User: What is the target, and where does the binder sit?

Advisor: The target is a bacterial quercetin dioxygenase-like cupin family protein, possibly one domain of it. The binder, a nanobody, covers strands and loops where hydrophobic side chains lie among charged ones. The structures and binding effects described here may be plausible, but all are computed, not measured.

User: Here is the target: MTQPTIIRKHLLTATLGARQVTSVEIKEITFDSGQKAGLHLHPCPVTGYIVAGTAIMQIAGQEPLILKTGDAFYEPADTHIIEFSNYSAAEPMTFIAFYLLNGDQELIKML

And the starting nanobody: QVQLVETGGGSVQAGDSLTLSCAASERGVFNLLIGWYRQVPGKEREPVAALNVRIDSTNYADSVEGRFTISRDNAKNTMYLRMSSLKPEDTAVYYCAAWTLVGDYSVESYWGQGTQVTVSS

Numbering each chain sequentially, without an antibody scheme, what does Val107 to Thr in the binder's CDR3 do?

Advisor: Predicted binding is improved. Threonine is close to valine in shape and still rests against target Pro64, while its hydroxyl adds a hydrogen bond to target Glu63, probably explaining the gain. Binder Tyr37 and Trp99 also pack more extensively. This design becomes the reference, on which replacements are made and judged.

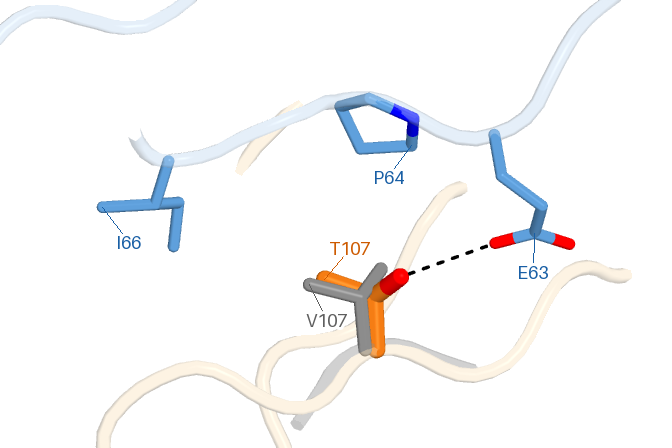
Val107 to Thr, with the old side chain gray, the new one orange, and target Glu63, Pro64 and Ile66 blue. The close-ups each come from a single predicted structure, whose polar contacts are dashed; the text follows the consensus of the predictions, so the two can differ.

User: What about Arg54 to Leu in CDR2, with Tyr105 to Val and Ser109 to Thr in CDR3?

Advisor: Predicted binding is much weaker. In the reference, Arg54 lies against target Tyr87, Tyr105 covers target Ile66 and Lys68, and Ser109 hydrogen-bonds to target Glu63. The variant cannot be placed reliably, so which change matters is unclear.

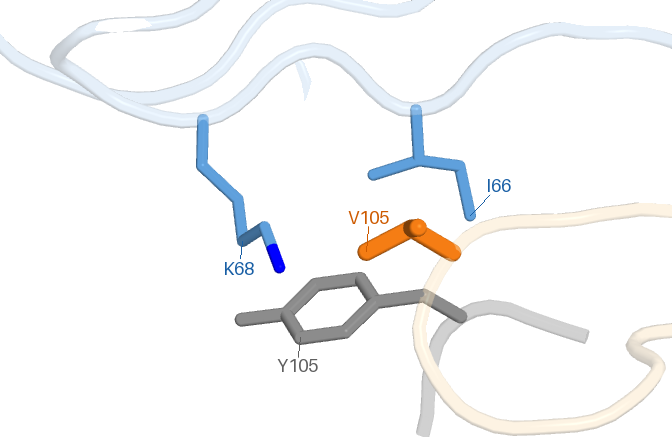
Tyr105 to Val, overlaid on the reference pose beside target Ile66 and Lys68.

User: And Leu33 to Val in CDR1, with Leu101 to Lys and Ser109 to Asn in CDR3?

Advisor: The modelled interface deteriorates sharply, leaving no dependable arrangement. Binder Leu33 normally nestles among target Ile56, Gln58, Pro64 and Glu83, whereas Leu101 only grazes target Ile66 and Tyr87. Valine may be too short to fill leucine's space, though either accompanying replacement could contribute.

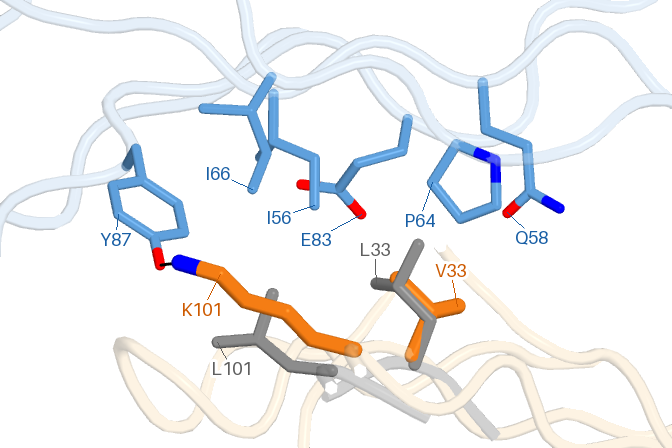
Leu33 to Val and Leu101 to Lys, with target Ile56, Gln58, Pro64, Ile66, Glu83 and Tyr87.

User: How does a round of Ser57 to Asn in CDR2, Tyr105 to Arg and Ser109 to Thr fare?

Advisor: Predicted binding is essentially unchanged, so the reference stays. Binder Arg105 forms a salt bridge with target Asp71 but sits near the like charge of target Lys68, which now pairs with binder Asp104. Asn57 touches target Lys36 without serine's hydrogen bond, and Thr109 keeps the bond to target Glu63. Gains and costs may cancel.

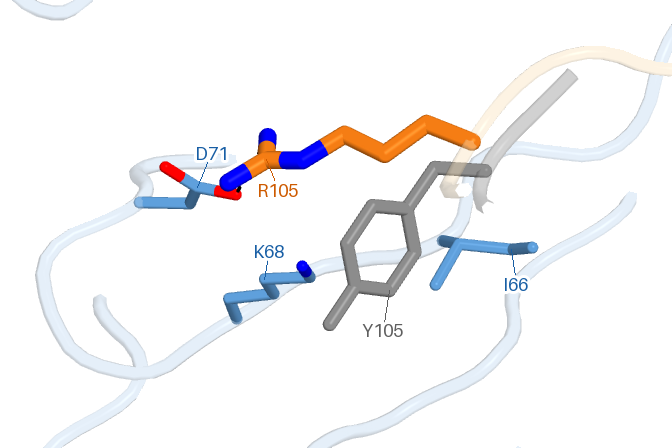
Tyr105 to Arg among target Ile66, Lys68 and Asp71.

User: What does Asn52 to Lys, in CDR2, do alone?

Advisor: Predicted binding is greatly reduced, with no trustworthy placement. The binder's asparagine hydrogen-bonds to target Glu83 and Ser85. Lysine might seem a good partner for glutamate, but it is probably too long here, and its side chain cannot accept hydrogen bonds.

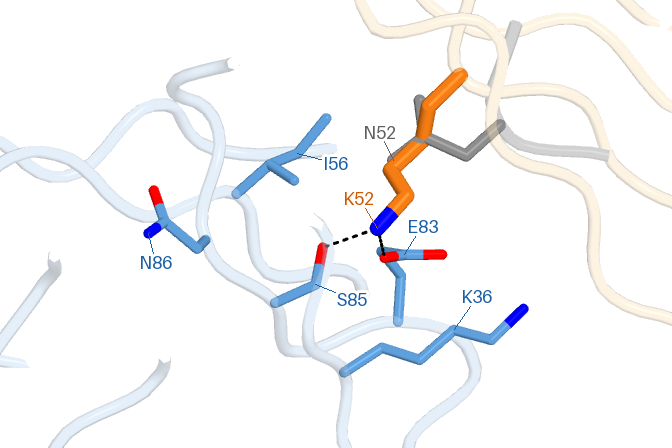
Asn52 to Lys near target Lys36, Ile56, Glu83, Ser85 and Asn86.

User: What about Ser57 to Leu, Thr58 to Phe and Leu101 to Trp?

Advisor: These give far weaker predicted binding. In the reference, the Ser57 side chain and Thr58 backbone both hydrogen-bond to target Lys36. All three replacements add bulk, so crowding is possible, but the complex is too uncertain to confirm it.

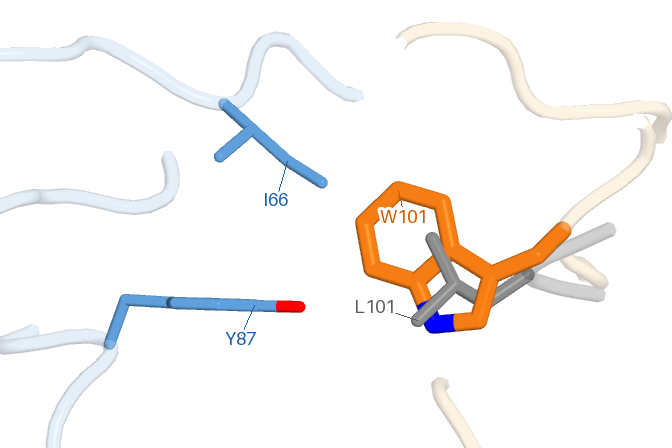
Leu101 to Trp, superimposed on the reference pose by target Ile66 and Tyr87.

User: And Ser57 to Ala by itself?

Advisor: Predicted binding is about the same, and the reference keeps serine. Alanine gives up the hydrogen bond to target Lys36 but stays in contact, suggesting that this bond contributes little.

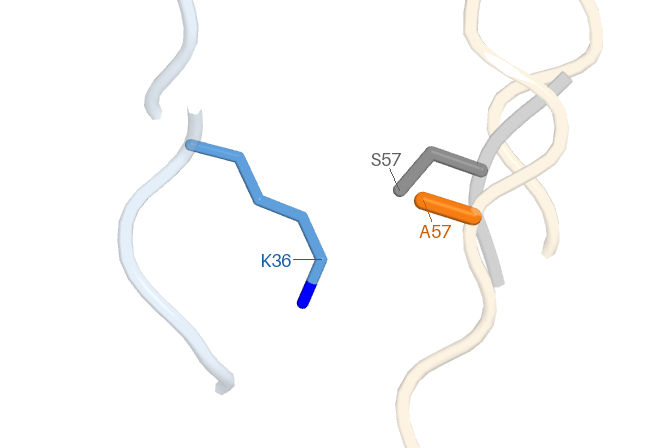
Ser57 to Ala beside target Lys36.

User: What happens with Leu32 to Phe in CDR1, plus Trp99 to Phe and Thr107 to Val in CDR3?

Advisor: The modelled interface deteriorates. Binder Phe32 reaches target Ile66 and Tyr87 as well as Ile56, but its neighbour Leu33 loses target Ile56 and Gln58. Phe99 lacks tryptophan's contacts with target Gly61 and Glu63, and Val107 cannot hydrogen-bond to that glutamate. Undoing the first round's gain may be part of the cost.

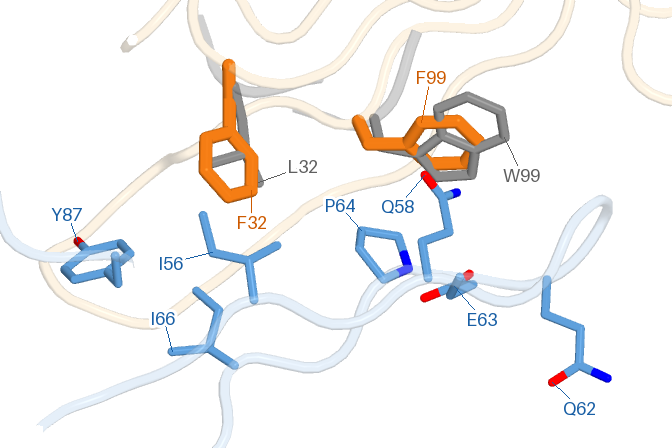
Trp99 to Phe and Leu32 to Phe, with target residues including Ile56, Gln58, Pro64 and Tyr87.

User: How about Ile55 to Leu in CDR2, Tyr105 to Glu and Ser109 to Arg?

Advisor: Predicted binding is reduced severely, and no convincing complex emerges. Binder Ile55 had rested on target Gly34. Glu105 and Arg109 look complementary to target Lys68 and Glu63, respectively, but opposite charges alone do not ensure a fit.

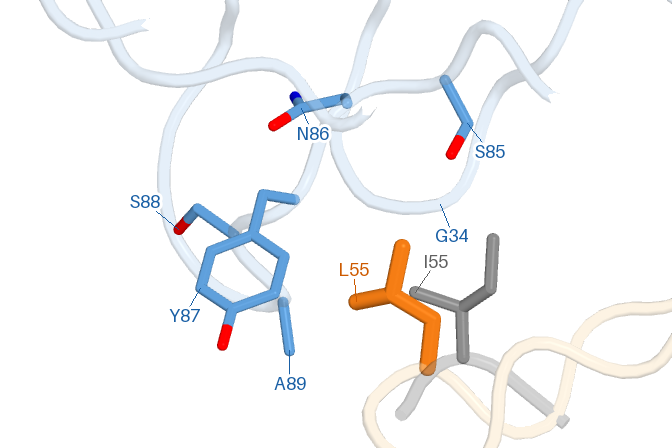
Ile55 to Leu near target Gly34 and the stretch from Ser85 to Ala89.

User: And Arg54 to Val, Ser57 to Glu and Leu101 to Ile?

Advisor: The modelled interface deteriorates badly, with the nanobody's position unresolved. Valine may lose arginine's packing against target Tyr87, and any attraction between Glu57 and target Lys36 appears insufficient to compensate. The individual effects cannot be separated.

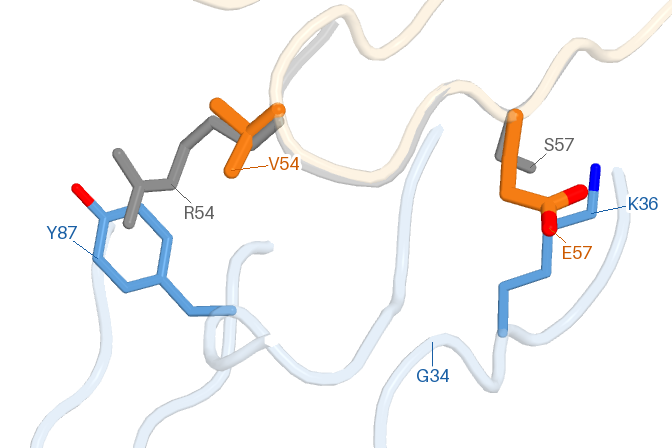
Arg54 to Val and Ser57 to Glu, overlaid on the reference pose with target Gly34, Lys36 and Tyr87.

User: What does Trp99 to Lys do alone?

Advisor: It makes predicted binding much weaker, with no reliable docking position. The binder's tryptophan spreads across target Gln58, Gly61, Glu63 and Pro64. A flexible, charged chain is probably a poor substitute for a flat ring against that proline.

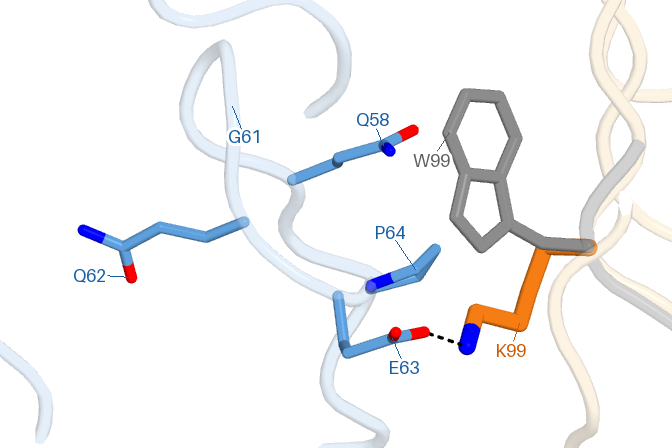
Trp99 to Lys facing target Gln58 and Gly61 through Pro64.

User: What about Ile55 to Gly, Ser57 to Ile and Tyr105 to Val?

Advisor: Predicted binding is sharply reduced, and the new contacts cannot be established. Valine may cover target Ile66 and Lys68 less well than tyrosine, isoleucine may crowd target Lys36, or glycine may loosen CDR2.

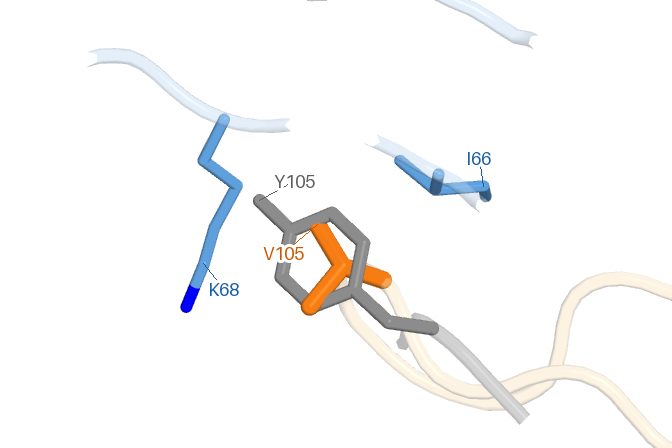
Tyr105 to Val next to target Ile66 and Lys68.

User: And Arg54 to Pro, Ile55 to Gly and Trp99 to Phe?

Advisor: Predicted binding is much stronger, and this becomes the reference, with Thr107 retained. Pro54 keeps the packing against target Tyr87 and adds a backbone-to-backbone hydrogen bond with target Ala89. Gly55 trades contact with target Gly34 for a similar bond with target Tyr87. Binder Leu32 now also reaches target Ile66 and Tyr87, while framework Tyr37 leaves target Ala60 and Gly61 for Ile82. Phe99 retains only target Pro64.

Proline restricts the backbone and glycine permits unusual turns, so together they may shape CDR2 to match the target loop. No replacement earns sole credit, however, and both Gly55 and Phe99 appear earlier in poorer combinations.

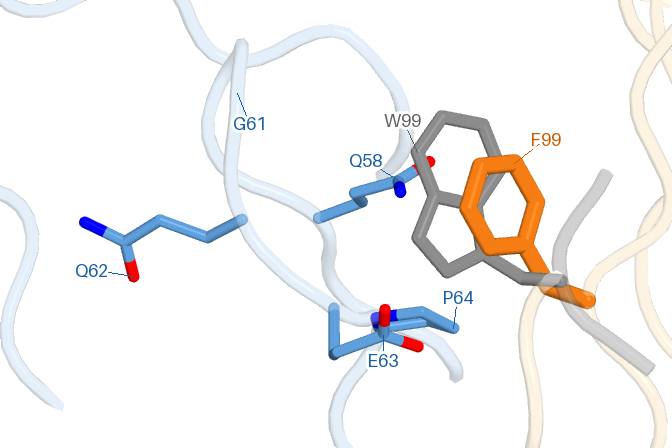
Trp99 to Phe facing target Gln58 and Gly61 through Pro64.

User: What follows from Leu32 to Pro, Asn52 to Asp and Ser57 to Gly?

Advisor: The modelled interface deteriorates greatly, giving no credible placement. In this reference, Asn52 hydrogen-bonds to target Ser85 and the backbone of target Asn86, and Ser57 touches target Gly34. Aspartate loses the amide's donor group and brings negative charge near target Glu83, while proline could disturb CDR1 packing.

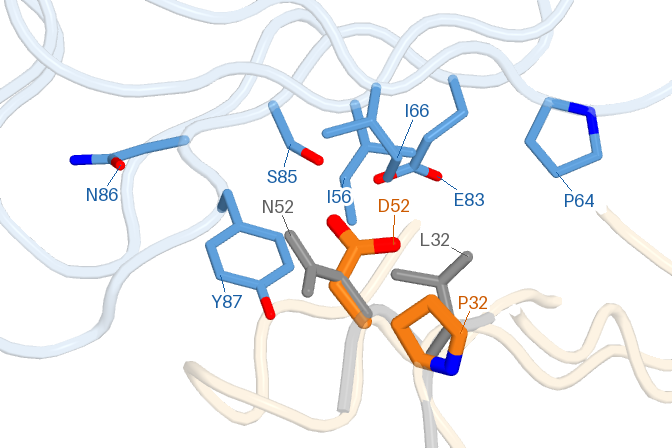
Asn52 to Asp and Leu32 to Pro, superimposed on the reference pose near target Ile56, Glu83, Ser85, Asn86 and Tyr87.

User: How about Leu32 to Phe, Thr58 to Arg and Asp104 to Pro?

Advisor: Predicted binding is weaker, though the contacts do not show why. Phe32 meets target Ile56, Ile66 and Tyr87 as leucine does, and Arg58 keeps the backbone bond to target Lys36. In CDR3, Pro104 skims target Lys68, like the aspartate, and also brushes target Ile66.

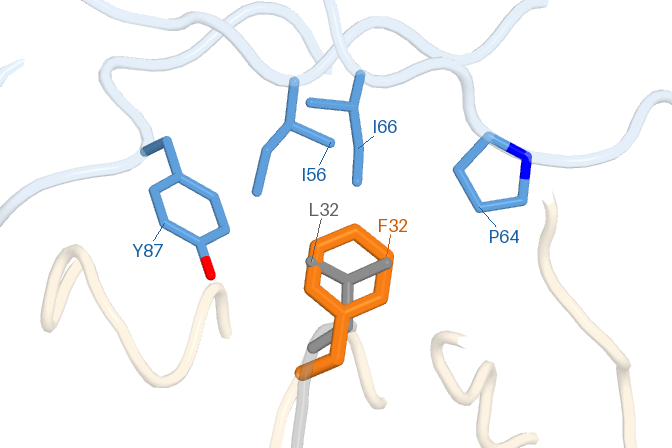
Leu32 to Phe among target Ile56, Pro64, Ile66 and Tyr87.

User: And Leu33 to Gly, Phe99 to Leu and Thr107 to Ser?

Advisor: This round leaves predicted binding far weaker and the geometry uncertain. Binder Leu33 and Phe99 both lean on target Pro64, so trimming them may uncover it. Serine keeps a hydroxyl, but whether it still reaches target Glu63 is unknown.

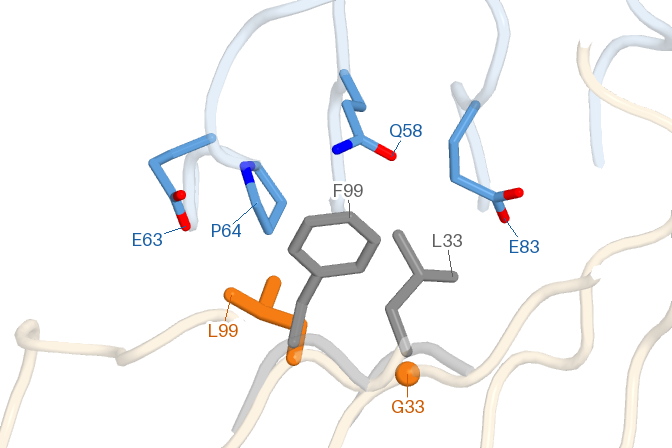
Phe99 to Leu and Leu33 to Gly, overlaid on the reference pose with target Gln58, Glu63, Pro64 and Glu83.

User: What about Asn52 to Thr, Ser57 to Thr and Phe99 to Asp?

Advisor: Predicted binding is heavily reduced, without a well-defined complex. Thr52 may miss asparagine's hydrogen bonds, and Asp99 puts a charge where a ring meets target Pro64. Both readings fit the earlier lysine replacements, though neither is isolated here.

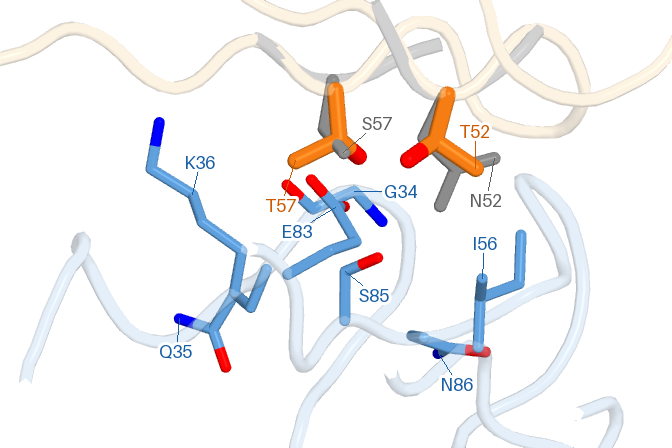
Asn52 to Thr and Ser57 to Thr, laid over the reference pose near target Gly34, Lys36, Glu83, Ser85 and Asn86.

User: Which design comes out best overall?

Advisor: The one carrying Arg54 to Pro, Ile55 to Gly, Trp99 to Phe and Val107 to Thr. Its interface is confidently modelled, and predicted binding is much stronger than at the start.

Its sequence is: QVQLVETGGGSVQAGDSLTLSCAASERGVFNLLIGWYRQVPGKEREPVAALNVPGDSTNYADSVEGRFTISRDNAKNTMYLRMSSLKPEDTAVYYCAAFTLVGDYSTESYWGQGTQVTVSS

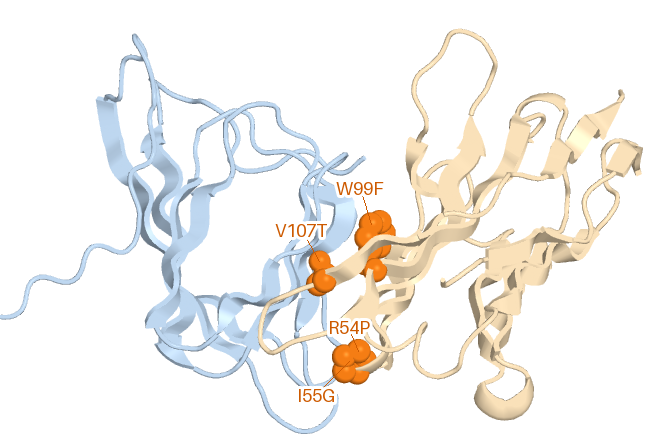
The whole final complex, with the target pale blue, the binder pale orange and side chains that differ from the start as orange spheres.

User: So what does this target want from a binder?

Advisor: The predictions favor hydrophobic packing flanked by well-placed hydrogen bonds. Binder leucines 32 and 33 cover target Ile56, Pro64, Ile66 and Tyr87, and an aromatic ring at 99 meets that same proline. In CDR2, they favor Asn52 bonding to target Ser85 and Asn86, and Pro54 with Gly55, seen alongside Phe99, pairing with the target backbone. Small hydroxyl side chains at binder positions 107 and 109 suit target Glu63, while position 57 tolerates alanine in the context tried.

They disfavor lysine at binder positions 52 and 99. Less certainly, since the evidence comes from combined replacements, they also disfavor shrinking Leu33, placing phenylalanine or proline at 32, and exchanging Tyr105 for valine or glutamate.